Substitutions in a nanobody against a Roadblock/LAMTOR2 domain-containing protein

The target is a Roadblock/LAMTOR2 domain-containing protein: MSRIDQIEQLLKRLVALTPDLEGAILVTLDGLPIASALAGGTDEDRVAAMGAAALATGSRTVSELSRGELEQVLVKGSEGYIVHIAAGREAVLMGISNGLAKLGMILFEMKSTAKELARELA

The starting nanobody, numbered sequentially along its chain, is: EVQLVESGGGLVQPGGSLTLSCAASGFTFSDYIMAWYRQAPGKKRELVAGILVSGFPYYADSVKGRFTISRDNAKNSVYLQMNSLRAEDTAVYYCAAREVTGNPGSGPVYWGQGTLVTVSS

Predicted structure:
């Protein structure tokens, strides 16, 4: 089984097993999708580009305010969360939830999955 | 002094193939994400393909299935095999190196001078 197939399975499992998480995408530091588990018809490139912009802003903010290195970005909208977690040093896991999601559960499951994804990318 | 030197560009007919090479020096090559960008006349520079430190490749949708990126850390080199070339692939192709710092907003820190690929009948 290819590494890309393993990564896709990890993303599908994350979405399937995490209540109120509606999609997940693994992106490079350049903002390109590696793999996704998103609803059909979703523009992966646009989602990845928006995530890269959020990460750039977060990284600058942490650096400018002397808060070390960026570890995660949380964006809360009225209808849910967008969560970005580092997946090793070379990629980022994004998760998209609805408004019913419990952030603690999202973070716990996404951090666990990000560690597995980092191993597959290594 | 850091250098990225591209080679292999040229004129090729549609449907043809080319291999681009990039020889790197002046930095620890194996610690960098390597990438190929291209810029067509009147267009913005765009990412074509990248390859992680681990050797994991990733591609822009426009080239998936046609282009293959690879790296050889022993030779400090990165390659782009381009198959099934089309007129829209005509561009100057640039080799680039990106740090693995966890700073996703940063672009590449080193750039080559470029090699011209022309796809024309």
């Amino acid at each position: 089984m290819s590494r890309i197939d393993q990564i896709e399975q990890l993303l599908k499992r994350l979405v399937a097993l995490t209540p109120d998480l509606e999609g997940a995408i693994l992106v490079t530091l350049d903002g390109l999708p590696i793999a996704s588990a998103l609803a059909g018809g979703t523009d992966e490139d646009r989602v990845a580009a928006m995530g890269a912009a959020a990460l750039a802003t977060g990284s600058r903010t942490v650096s400018e305010l002397s808060r070390g290195e960026l570890e995660q970005v949380l964006v809360k909208g009225s209808e849910g969360y967008i969560v970005h977690i580092a997946a090793g040093r070379e990629a980022v896991l994004m998760g998209i939830s609805n408004g019913l999601a419990k952030l603690g559960m999202i973070l716990f499951e996404m951090k666990s999955t990000a560690k597995e994804l980092a191993r597959e990318l290594a | 002094e850091v250098q990225l030197v591209e080679s292999g560009g040229g004129l090729v007919q549609p449907g043809g193939s080319l291999t681009l090479s990039c020889a790197a020096s002046g930095f620890t090559f194996s610690d960098y994400i390597m990438a190929w960008y291209r810029q067509a006349p009147g267009k913005k520079r765009e990412l074509v393909a990248g390859i992680l430190v681990s050797g994991f490749p990733y591609y822009a949708d426009s080239v998936k299935g046609r282009f293959t990126i690879s790296r050889d850390n022993a030779k400090n080199s990165v390659y782009l095999q381009m198959n099934s070339l089309r007129a829209e692939d005509t561009a100057v192709y640039y080799c680039a190196a990106r740090e693995v710092t966890g700073n996703p907003g940063s672009g590449p820190v080193y750039w080559g001078q470029g090699t011209l690929v022309t796809v024309s009948s």

None of these binders has been made or assayed, so all structures and binding effects are predictions.

One would expect the S54W mutant to bind more weakly than the starting nanobody, which remains the running best. In CDR2, Ser54 hydrogen-bonds to the backbone of target Leu121 and rests against Ala122. With tryptophan, no reliable pose emerges, perhaps because the ring cannot fit where the small hydroxyl does.

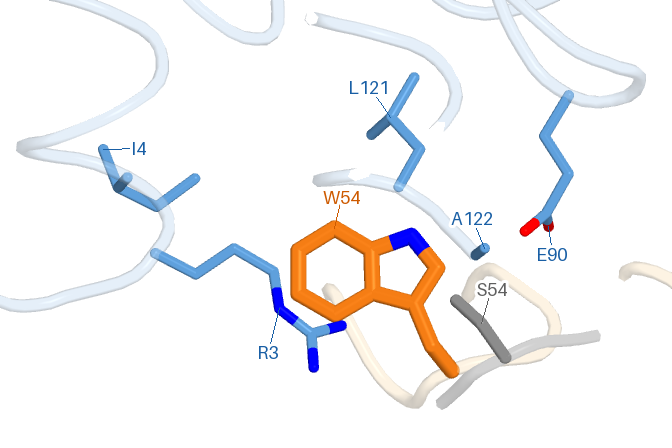
S54W near target Leu121 and Ala122, with the old side chain gray, the new one orange and target residues blue. Each close-up shows one of several predicted models, with close polar atoms joined by dashes; the text goes by what most predictions agree on, which may be fewer bonds.

The next substitution modeled is L52I, and it appears to leave binding about the same. Leucine and isoleucine at this CDR2 position both touch target Glu90 and Leu121, suggesting that either hydrophobic shape serves. Leu52 stays.

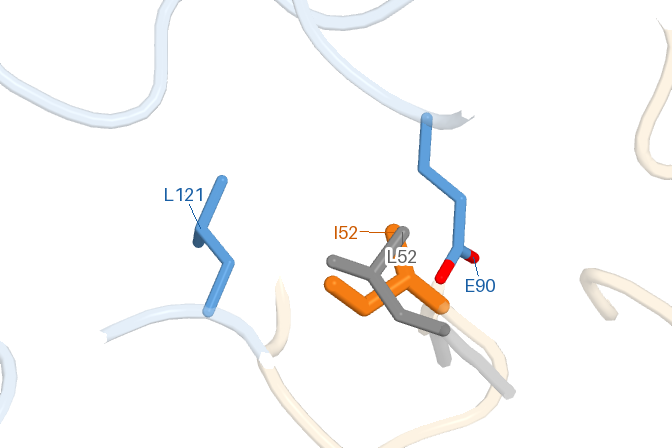
L52I beside target Glu90 and Leu121.

The predicted affinity of L52N trails far behind that of the running best, and the mutant cannot be placed with confidence. Asparagine is close to leucine in size, but its polar amide probably suits the nonpolar parts of target Glu90 and Leu121 poorly.

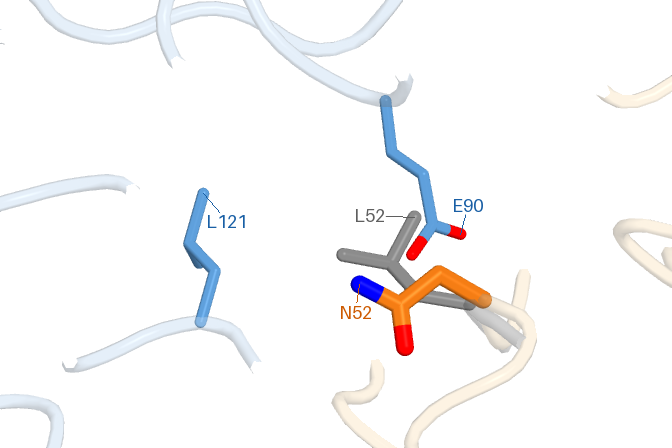
L52N laid onto the earlier pose, with target Glu90 and Leu121.

One would expect Y58S to bind more tightly, and it becomes the running best. Tyr58 in CDR2 contacts target Thr28, Asp30 and Leu32 and hydrogen-bonds to Asp30, whereas serine keeps only Leu32. However, binder Phe56 now reaches target Ile4, and the backbone of binder Asp61 hydrogen-bonds to target Asp45. Removing the ring may let the surrounding surfaces settle together.

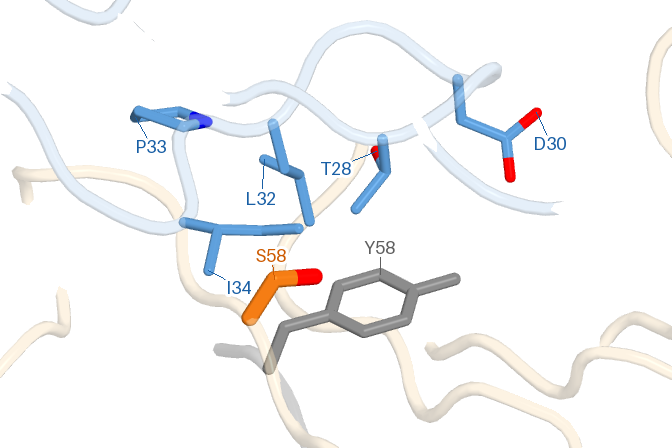
Y58S with target Thr28, Asp30 and Leu32.

Modeled together, S54I and F56K appear to impair binding severely, leaving no dependable pose. The pair removes the hydroxyl that bonds to target Leu121 and the CDR2 ring that lies against target Arg3, Ile4, Ile7, Ile34 and Leu121. Lysine seems ill suited to a greasy patch beside an arginine, but either substitution could be responsible.

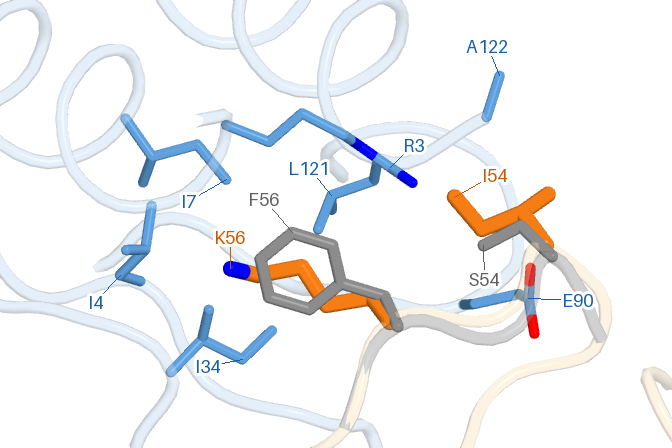
S54I and F56K laid onto the earlier pose, near target Arg3, Ile34 and Leu121.

The computed affinity conferred by I33H with V53K falls below that of the running best. Ile33 in CDR1 and Val53 in CDR2 both lean on target Glu90, which also hydrogen-bonds to the Val53 backbone. His33 only grazes Glu90, Lys53 finds no lasting partner, and binder Val100 loses its packing against target Arg89. A nearby positive charge apparently does not replace a close fit around this glutamate.

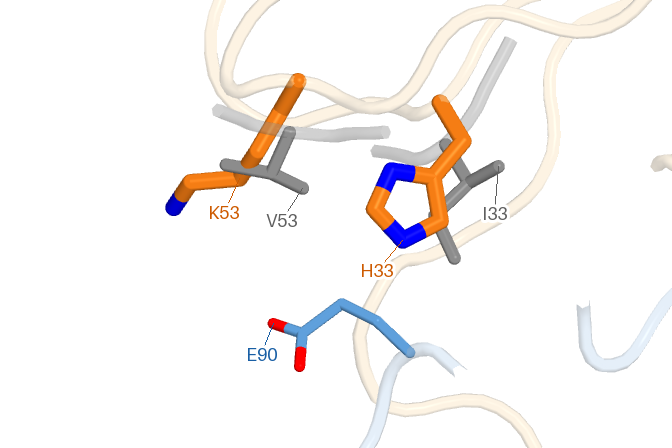
I33H and V53K around target Glu90.

The S58A mutant would be expected to bind more tightly, and it becomes the running best. Alanine touches target Leu32 as serine does, and its methyl group plausibly suits that nonpolar neighbor better. In CDR3, binder Asn103 also gains contact with target Glu69 and a hydrogen bond to the Leu70 backbone.

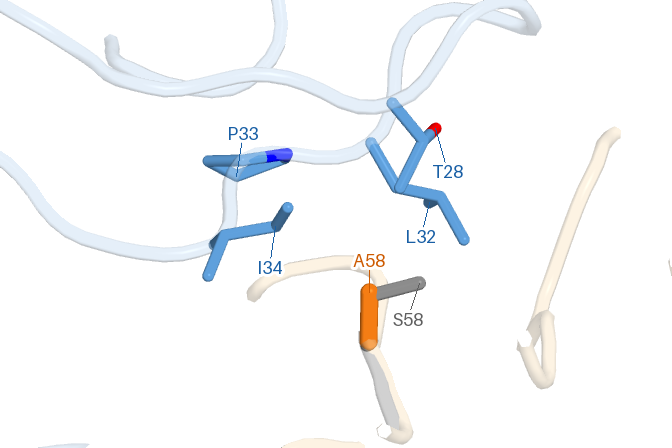
S58A with target Leu32 and Ile34.

Modeled next are L52R and N103D, which together appear to weaken binding greatly. Leu52 had rested on target Glu90, while Asn103 touched target Glu69 and hydrogen-bonded to the Gly68 and Leu70 backbones. The mutant has no trustworthy pose. Burying arginine or bringing aspartate near Glu69 could each be costly, and their effects cannot be separated.

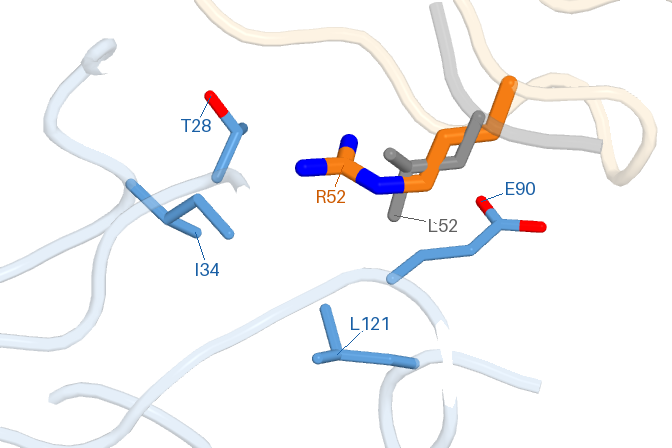
L52R with target Thr28, Ile34, Glu90 and Leu121.

The predicted affinity of G105L lies far below that of the running best. The backbone of Gly105 in CDR3 hydrogen-bonds to target Ser59, whereas leucine meets target Ala56 and Arg60. Binder Asn103 loses target Glu69 and Leu70, and binder Pro104 loses target Leu29. Glycine may permit a loop shape that leucine disrupts.

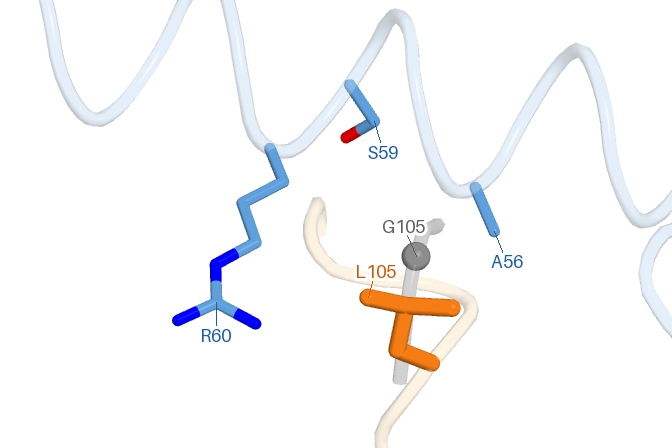
G105L with target Ala56, Ser59 and Arg60.

One would expect P104F to bind about as tightly as the running best. Pro104 in CDR3 touches target Leu29, while phenylalanine reaches a broad surface that includes target Leu55, Leu70, Ile85 and Val92. Binder Asn103 loses contact with target Glu69. The contacts do not explain why the added packing brings no gain, and proline is kept.

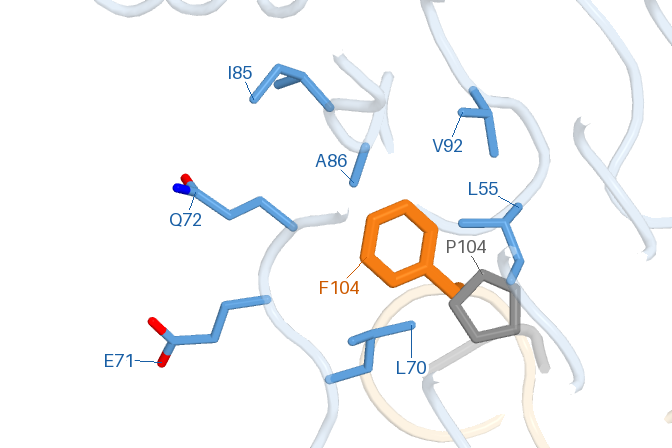
P104F, with the old binder laid onto the new pose, near target Leu55, Leu70, Ile85 and Val92.

When F56R is modeled, it appears to impair binding severely. Arginine still touches target Ile7 and Leu121 and hydrogen-bonds to the Glu120 backbone, but it gives up Ile4 and Ile34 and sits close to target Arg3. Binder Ser54 and Asn103 lose contacts too. Repulsion between the arginines is a likely contributor.

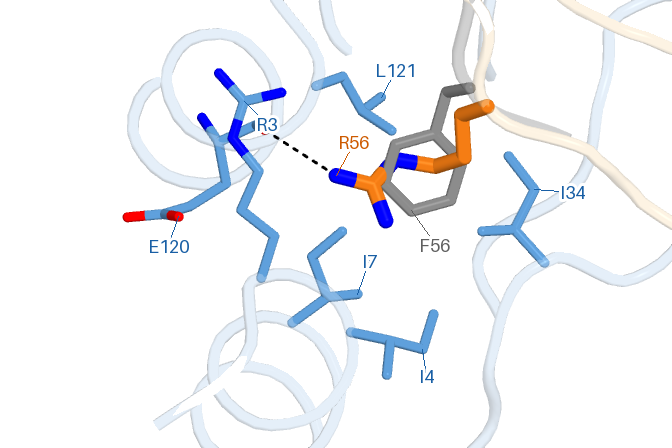
F56R with target Arg3, Ile7, Glu120 and Leu121.

The computed affinity conferred by L52F roughly equals that of the running best. Phenylalanine keeps leucine's contact with target Glu90 and adds Thr28, Ile34, Ala91 and Leu121. The site seems to accept a larger hydrophobic group without rewarding it, so Leu52 stays.

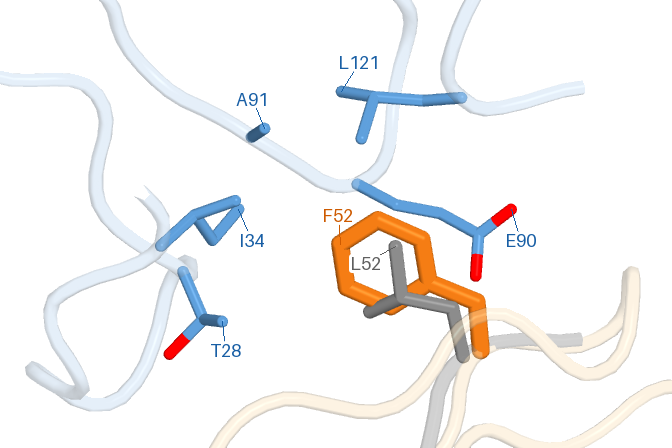
L52F among target Thr28, Ile34, Glu90, Ala91 and Leu121.

One would expect A58V to bind far more weakly than the running best. Valine adds target Thr28 and Ile34 to alanine's contact with Leu32, yet binder Asp61 loses its hydrogen bond to target Asp45, and binder Asn103 parts from target Glu69 and Leu70. A side chain branched so near the backbone may wedge the surfaces apart.

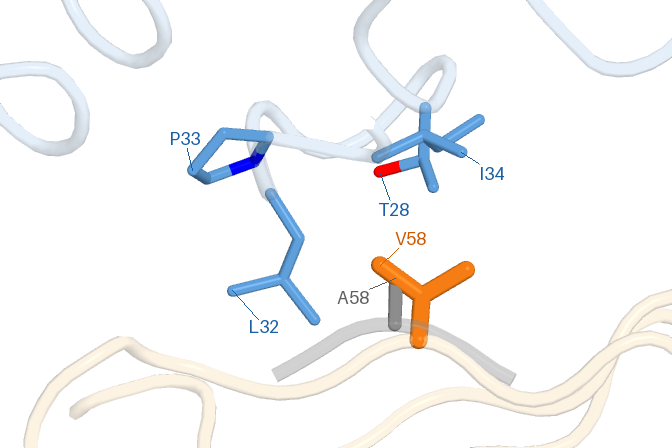
A58V with target Thr28, Leu32 and Ile34.

Modeled at the same position, A58L appears to impair binding, though less drastically. Leucine touches target Ile34 as well as Leu32, and the pose shifts. Despite new contacts elsewhere, binder Ile33 leaves target Glu90, and framework Leu47 leaves target Asp30 and Leu32. The nanobody seems to accommodate the bulk by moving.

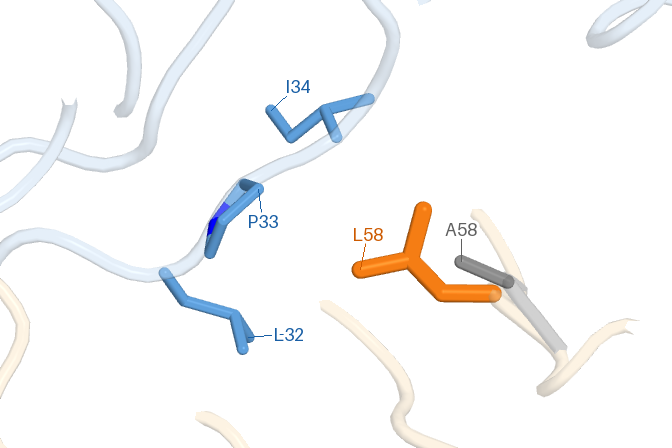
A58L, with the old binder laid onto the new pose, beside target Leu32, Pro33 and Ile34.

The predicted affinity of I33T with R98G about matches that of the running best, and neither is carried forward. Thr33 hydrogen-bonds to target Glu90 where isoleucine made a packing contact. In CDR3, glycine forfeits Arg98's salt bridge to target Asp30 and its contact with Leu29. Binder Ser54 and Pro104 gain interactions while Asn103 loses some, so gains and losses may cancel.

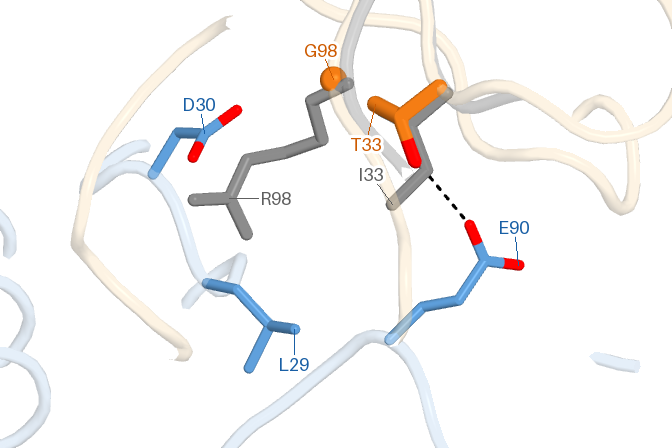
I33T and R98G with target Leu29, Asp30 and Glu90.

One would expect Y59L to bind about as well as the running best. Either side chain at this CDR2 position only brushes target Leu32 and Pro33, which suggests a peripheral role. Tyr59 is retained.

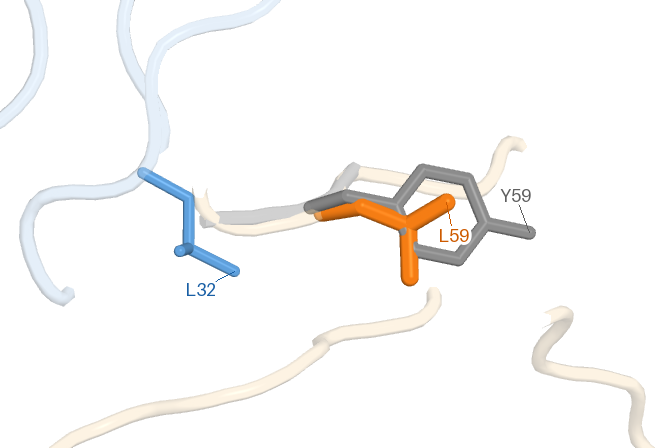
Y59L near target Leu32.

Modeled as a pair, F56V and G102E appear to enhance binding, and this mutant becomes the running best. Val56 keeps target Arg3 and Leu121 but releases Ile4, Ile7 and Ile34. Binder Ser54 gains a hydrogen bond to target Arg3, binder Ala58 reaches target Ile34, and binder Leu47 meets target Gly31. In CDR3, where Gly102 made only glancing contacts, glutamate sits near the like charge of target Glu69, while binder Asp61 escapes similar pairings with target Glu44 and Asp45. A better seating of CDR2 may explain the gain, but neither substitution can be credited alone.

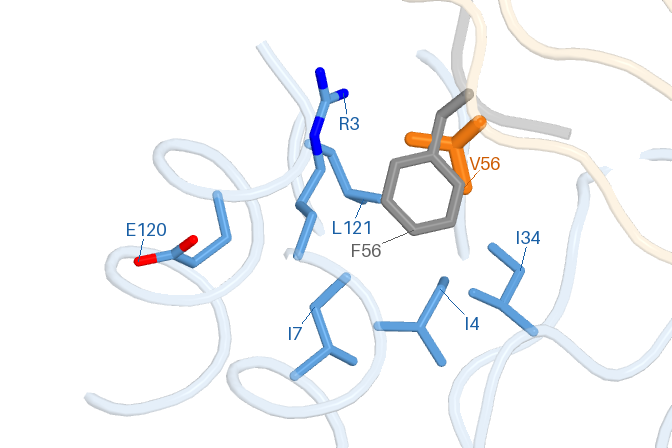
F56V with target Arg3, Ile4, Ile7, Ile34 and Leu121.

On this background, the predicted affinity of L52N falls far short of the running best. Leucine lies against target Glu90, whereas asparagine again yields no credible pose, supporting the inference that this position needs a nonpolar side chain.

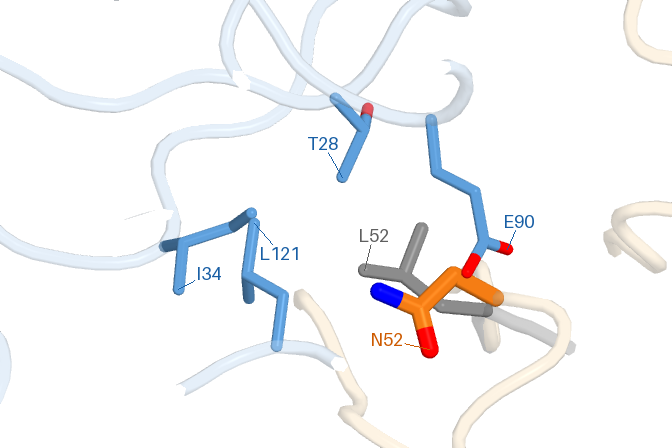
L52N laid onto the earlier pose, with target Thr28, Ile34, Glu90 and Leu121.

The best design overall carries F56V, Y58A and G102E, and it is predicted to bind far better than the starting nanobody, with a confidently modeled interface. Its sequence is: EVQLVESGGGLVQPGGSLTLSCAASGFTFSDYIMAWYRQAPGKKRELVAGILVSGVPAYADSVKGRFTISRDNAKNSVYLQMNSLRAEDTAVYYCAAREVTENPGSGPVYWGQGTLVTVSS

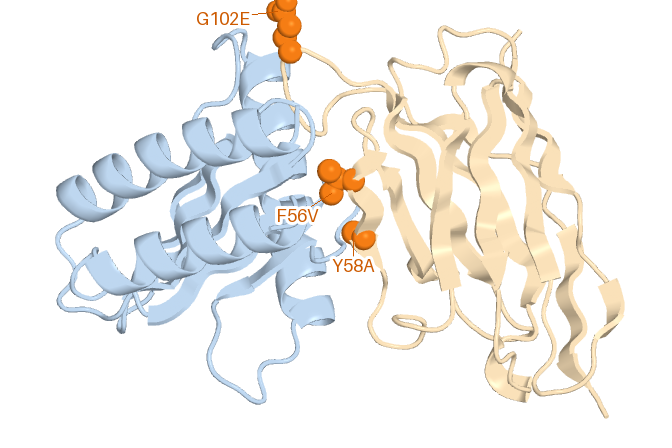
The final complex, with the target pale blue, the binder pale orange and the side chains changed by F56V, Y58A and G102E as orange spheres.

The predictions favor a compact, largely nonpolar CDR2. Binder position 58 does best with alanine against target Leu32 and Ile34, and position 52 needs a hydrophobic residue beside target Glu90, whether leucine, isoleucine or phenylalanine. Binder Ile33, Val53 and Val100 also surround that glutamate. At target Arg3 and Leu121, the favored partners are a small hydrogen-bonding serine at 54 and a nonpolar residue at 56, with valine examined only alongside Glu102. Framework Leu47 covers target Asp30 through Leu32. In CDR3, Asn103 and Pro104 hydrogen-bond to target Ser59, and glycine is preferred to leucine at 105. Binder Arg98 pairs with target Asp30, although its loss is tolerated together with I33T.

The predictions disfavor bulk at binder positions 54, 58 and 105, a polar residue at 52, and positive charge at 56. Larger side chains often add contacts without improving predicted binding, so on this target a substitution is best judged by how the whole interface settles around it.